Student: A loop of the target carries a phenylalanine that the binder's second helix lies against. The target is a glycerol-3-phosphate responsive antiterminator from Flaviflexus, possibly just one domain, and the minibinder has 63 residues.

Target: MTIIERGSRVVIPSVHNLATLDAAIDAPPSVVLLADVHLGNVGPLARKCRNAGHKVLVRADMVQGLKADKRGLTLLKQEFAVDGIFTGSSSTARLAHQAGMAVYWRFFLLDTRSLDSAANQMNTMPWDGFEIAPGPMALHCAESLISSAGSKPLIAGGFISTEEMANELFDAGYSAINTSDRSLWPRLRS

Starting binder: SIDNLTKEEKREVQREVTEAQIAALEELLEDYQKNPEKYKNPEKQQYYIKEAIEKAKKILASL

Tutor: That phenylalanine is the target's F159. All the structures and binding effects here are computed, not measured in a laboratory. Each mutant alters the template, our best binder so far.

Student: Binder N4 touches target L66, Q45 touches L139, E51 grazes S161, and A52 rests on P136 and F159. Does N4K+Q45S+E51K+A52M enhance binding?

Tutor: No, predicted binding drops sharply, and no reliable pose emerges. Methionine may overfill the space alanine occupied, but no change is isolated.

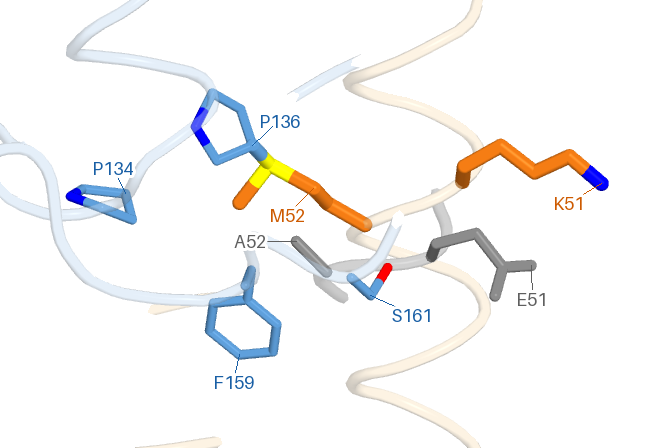
A52M and E51K near target P136, F159 and S161, with old side chains gray, new ones orange and target residues blue. These views use one predicted model apiece and draw its polar contacts as dashes; a bond that most other predictions lack is treated as absent in the text.

Student: Binder Y32 and Y39 lie against target H140, with Y32 hydrogen-bonding to it. Would Y32F+Y39F+Q45K+A52V, which also alters those L139 and P136 contacts, hold more firmly?

Tutor: No, far less firmly in the model, which cannot place it with confidence. Phenylalanine lacks the hydroxyl for that bond, and branched valine may crowd P136.

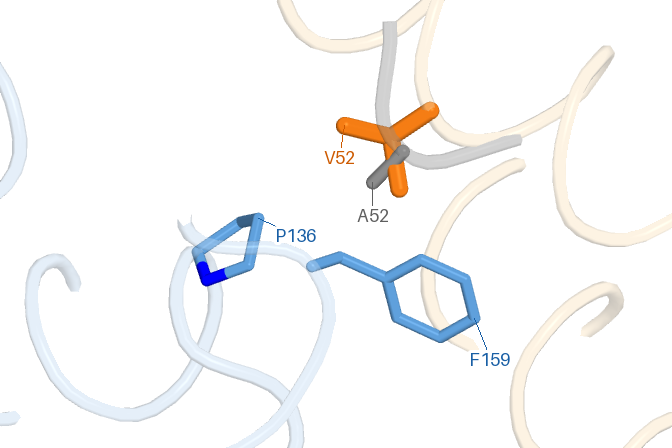
A52V beside target P136 and F159.

Student: Binder D3 hydrogen-bonds to target G65's backbone, N4 meets L66, and Q21 skims F108 and P134. Y48 covers L139 and M165 and bonds to E168. Does D3Y+N4Q+Q21W+Y48S improve complementarity?

Tutor: No, computed binding worsens greatly, leaving no trustworthy pose. Serine probably cannot replace tyrosine's surface or reach, and tryptophan may be too large.

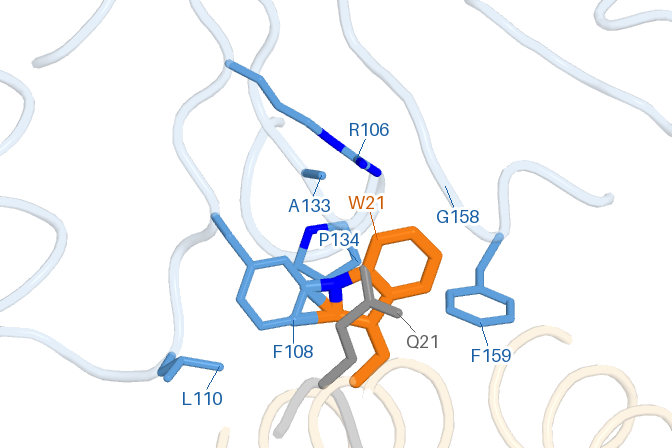
Q21W among target F108, L110, P134 and F159.

Student: Binder A56 sits against target F159. With D3's bond to G65 also in play, is D3E+A56I deleterious?

Tutor: Yes, strongly so in the prediction. E3 finds no lasting partner. I56 still meets F159, but the first helix loses contacts with target F108, L110 and P136, perhaps because the extra bulk tilts the binder.

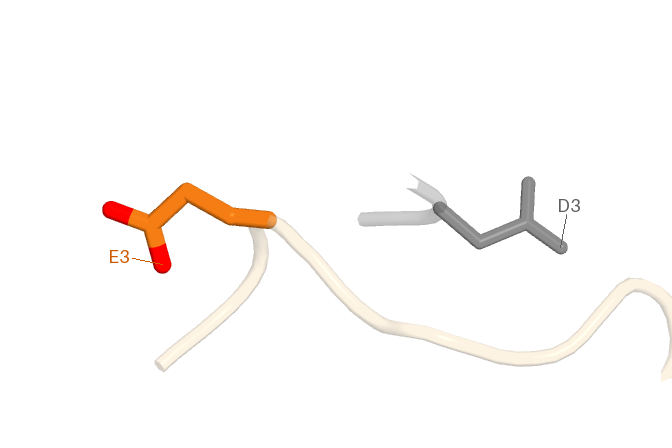
D3E, with the old binder overlaid on the new pose and no target residue near enough to draw.

Student: Binder K44 forms salt bridges with target E164 and E168, and Y47 brushes T162. Adding the L66 and P136 contacts, does N4W+K44N+Y47L+A52Y enhance binding?

Tutor: No, expected binding falls steeply, without a dependable pose. Lost charge pairing or the large new rings could be responsible.

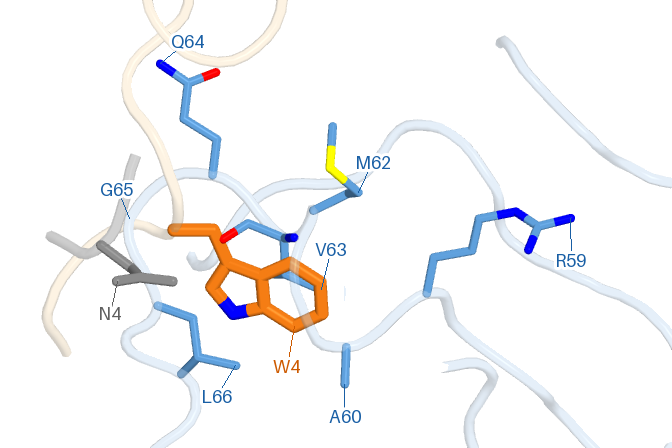
N4W near target M62, G65 and L66, overlaid on the template's pose.

Student: Would D3E+K44A, altering the partners of target G65 and those glutamates, grip more firmly?

Tutor: No, the predicted grip is much weaker and the placement uncertain. Alanine cannot form salt bridges, though D3E appeared in another poor mutant and may share the blame.

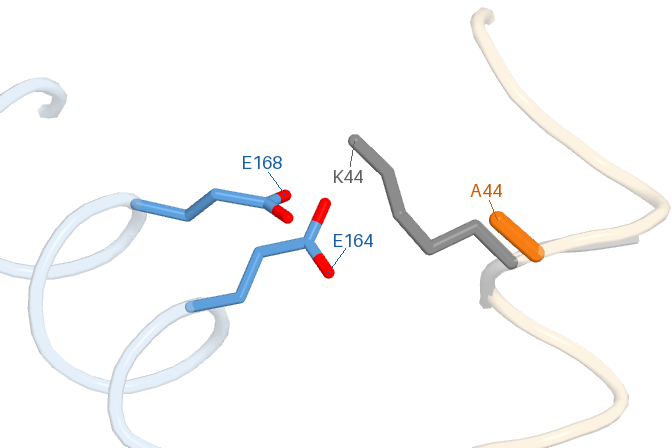
K44A near target E164 and E168, overlaid on the template's pose.

Student: Does Y39L+K44M improve the fit where the binder meets target H140 and the glutamates?

Tutor: No, modelled binding is far worse, with no settled pose. Methionine has roughly lysine's length without its charge, which hints that charge matters, but the ring against H140 is gone too.

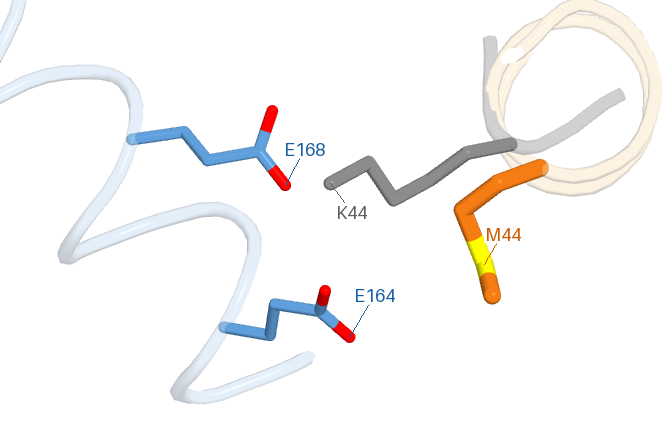
K44M near target E164 and E168, overlaid on the template's pose.

Student: Binder I2 grazes the target's G65 loop, A20 rests on L110, Y48 bonds to E168, and E51 brushes S161. Is I2Y+A20F+Y48H+E51N deleterious?

Tutor: No, it is predicted to be about neutral, so the template stays. H48 keeps the E168 bond and M165 contact but leaves L139, while N51 bonds to S161. Y2 has no stable partner, F20 only skims L110, and binder V17 and I59 lose their contacts. Gains and losses plausibly cancel.

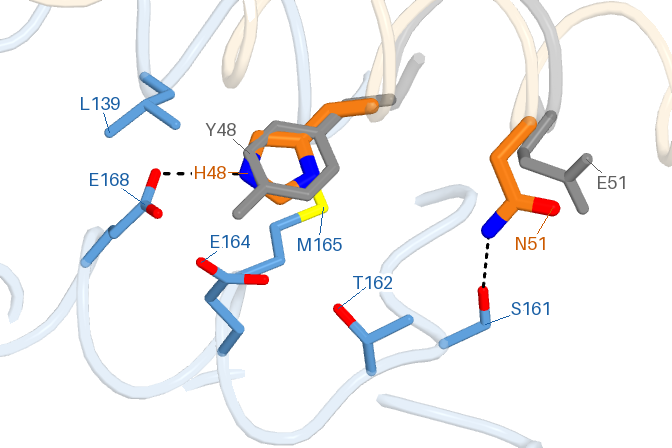
Y48H and E51N near target L139, S161, M165 and E168.

Student: Binder L25 nestles against target P134 and P136, and K44 faces the glutamates. Does L25F+K44E enhance binding?

Tutor: No, it greatly reduces predicted binding, and no convincing pose appears. E44 would bring negative charge to an acidic patch, and phenylalanine may fit the prolines poorly.

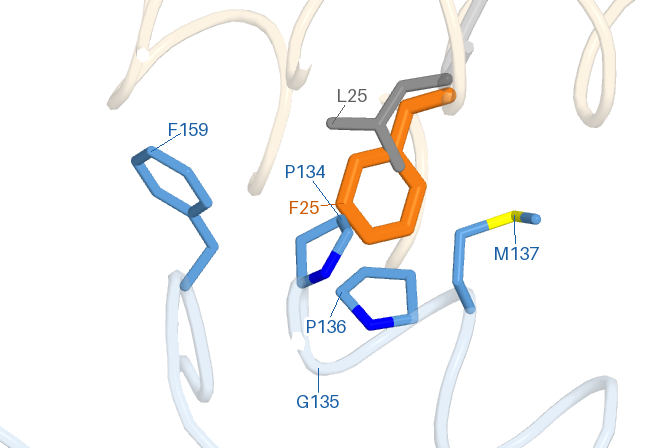
L25F near target P134, P136 and F159, overlaid on the template's pose.

Student: Binder V13 has no regular partner, while A56 touches target F159. Would V13I+A56K hold more firmly?

Tutor: No, much less firmly by prediction, and its position is unresolved. As with isoleucine, position 56 may lack room for a larger side chain, though neither change comes alone.

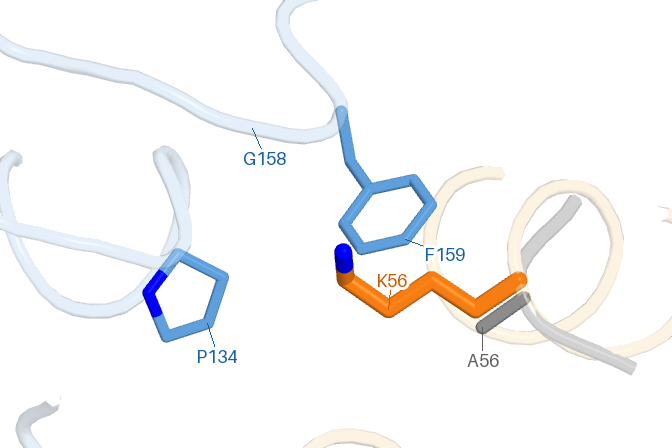
A56K near target P134 and F159, overlaid on the template's pose.

Student: Binder I59 also touches target F159, and Y48 spans L139, M165 and E168. Does Y48I+I59V improve complementarity?

Tutor: No, computed binding worsens considerably. I48 touches P136 and M165 but cannot bond to E168. V59 hardly reaches F159, and binder A52 loses it. Since the histidine mutant held up, position 48 seems to suit a ring that can hydrogen-bond.

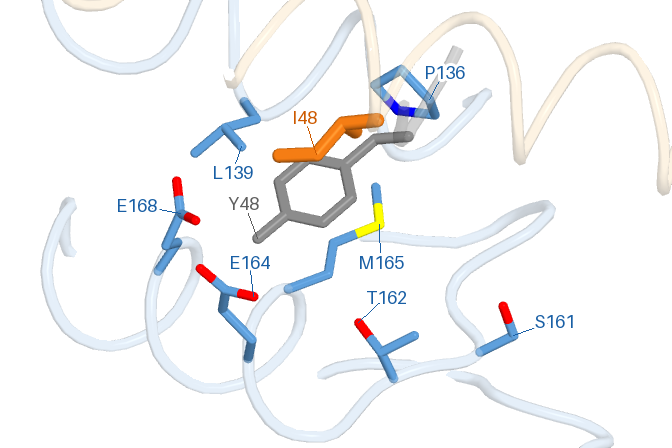
Y48I near target P136, L139, M165 and E168.

Student: Binder N4 lies on target L66, and I59 on F159. Is N4P+I59Y deleterious?

Tutor: No, it is predicted to be advantageous, and it becomes the template. P4 sits against G65, while Y59 makes no consistent contact. Binder Q14 now meets M62, and Q21 settles on F108 and P134. Proline may steady the binder's opening loop, but the credit cannot be divided.

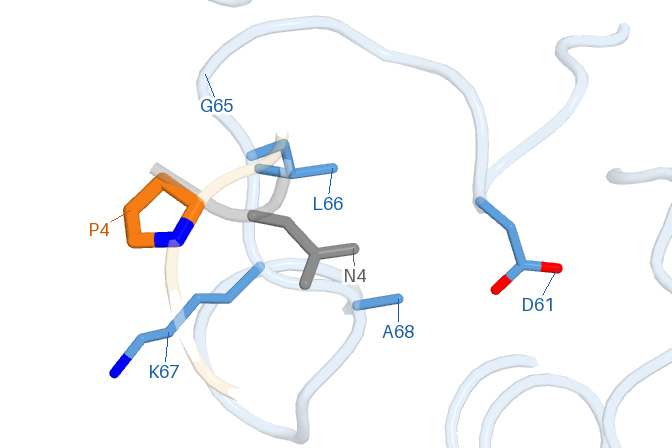
N4P beside target G65, L66 and K67.

Student: In this template, binder K7 touches target Q64, L28 meets M137 and H140, Q45 skims L139, and A52 rests on P136 and F159. Does K7L+L28M+Q45E+A52K enhance binding?

Tutor: No, modelled binding drops sharply, and the binder lands elsewhere. L7 has no partner and M28 meets target L18 and L45. E45 pairs with target K48 but approaches D22, and K52 approaches R47, both like-charge encounters. Lysine at 52 may be incompatible with the original nonpolar site.

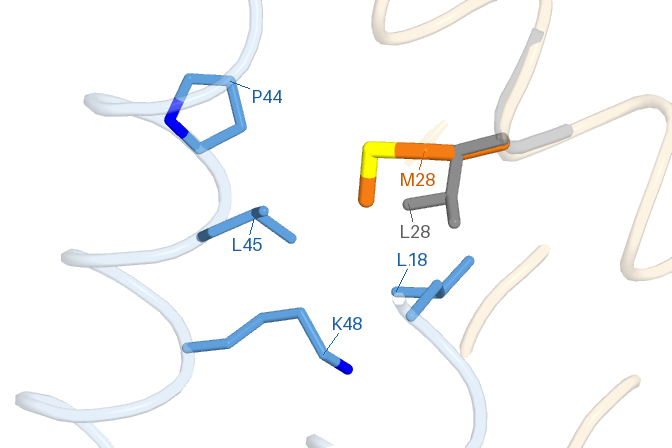
L28M near target L18, P44 and L45, with the old binder overlaid on the new pose.

Student: Binder V13 now touches target M62, and L25 the two prolines. Would V13L+L25H hold more firmly?

Tutor: No, far less firmly in the model. H25 keeps the prolines and adds F159, but L13 leaves M62, and binder K7 and K10 lose Q64 and M62. Either change might loosen that end of the helix.

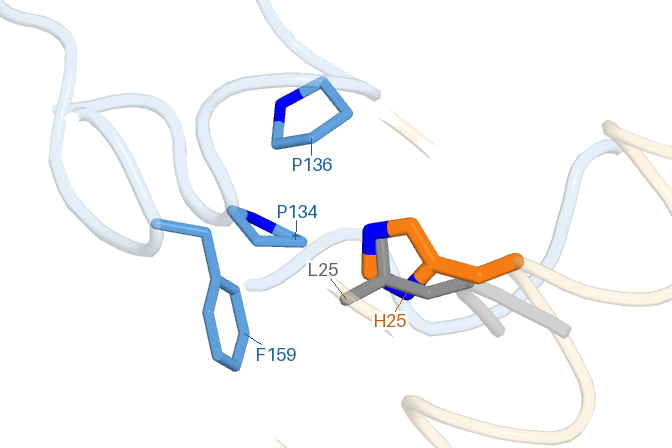
L25H against target P134, P136 and F159.

Student: Binder K10 pairs with target D36 and bonds to the backbones of V37 and M62. A20 touches L110, Y39 touches H140, and I49 grazes P136. Does K10Y+A20F+Y39Q+I49Y improve the fit?

Tutor: No, predicted binding is much worse, with no credible pose. Tyrosine cannot reproduce lysine's charged network, a likely cost, though the other changes may contribute.

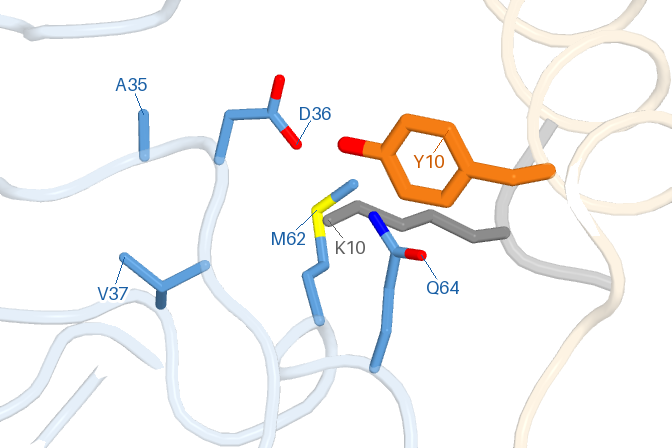
K10Y near target D36, V37 and M62.

Student: Binder K7 touches target Q64, V17 touches F108, I49 grazes P136, and E51 has no steady partner. Is K7A+V17Q+I49T+E51R deleterious?

Tutor: No, the prediction improves, making this the template. R51 bonds to S161 and lies along it and T162. Q17 keeps F108, while A7 and T49 only brush their neighbors. Binder L28 and Q45 gain contacts with P136, though A52 leaves F159. Arginine's reach may help, but it is not tested alone.

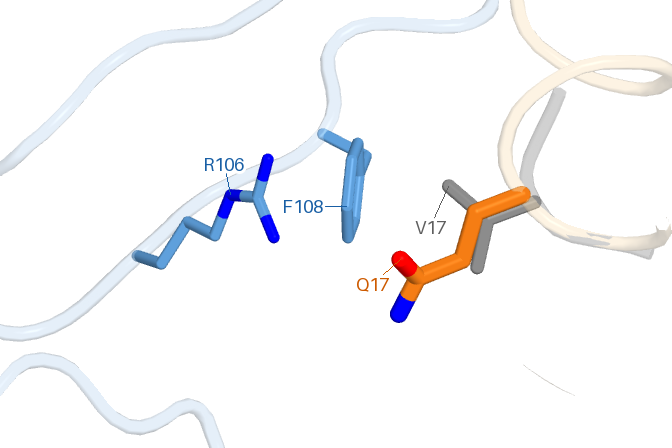
V17Q beside target R106 and F108.

Student: Binder L5 lies on target M62, V63 and Q64, with a backbone bond to G65. D3 and A7 skim that loop, and L25 meets the prolines. Does D3L+L5K+A7I+L25F enhance binding?

Tutor: No, expected binding falls steeply. F25 adds F159, but L3, K5 and I7 make no lasting contact, and binder K10 loses D36, V37 and M62. Replacing leucine with charged lysine probably helps release the loop.

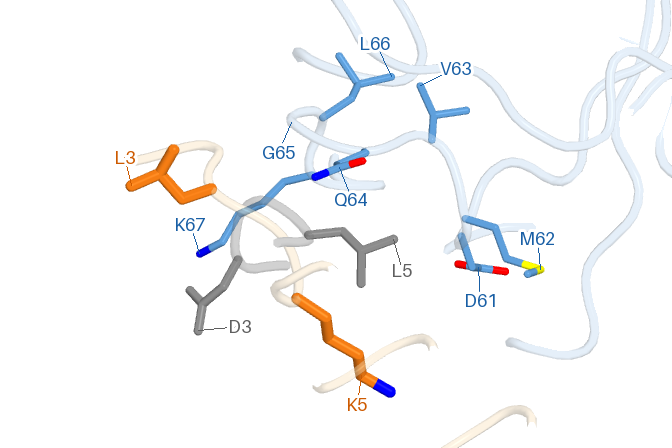
L5K and D3L beside the target loop from D61 to K67.

Student: Which design comes out best?

Tutor: The one carrying N4P+K7A+V17Q+I49T+E51R+I59Y. It is predicted to bind better than the start, with a confidently modelled interface in which Y59 does touch target F159.

Final binder: SIDPLTAEEKREVQREQTEAQIAALEELLEDYQKNPEKYKNPEKQQYYTKRAIEKAKKYLASL

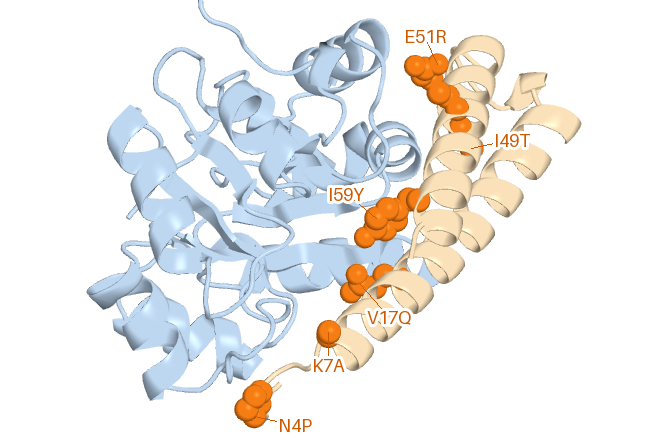
The final complex, with the target pale blue, the binder pale orange and side chains differing from the start as orange spheres.

Student: So what does this target want from a binder?

Tutor: The predictions favor polar anchors flanking a close nonpolar fit. At one end, binder P4 and L5 follow the target loop around G65, and K10 pairs with D36. In the middle, Q17 and Q21 lie on F108, alanines 20 and 24 on L110, and leucines 25 and 28 around P136. Small alanines at 52 and 56 suit P136 and F159. At the other end, tyrosines 32 and 39 meet H140, while E168 takes a positive charge at 44 and a hydrogen-bonding ring at 48. A polar side chain at 51 can reach S161.

They disfavor bulk at 52 and 56, rings at 25, charge at 5, and losing the lysines at 10 and 44. Every mutant combines several changes, so these preferences remain inferences.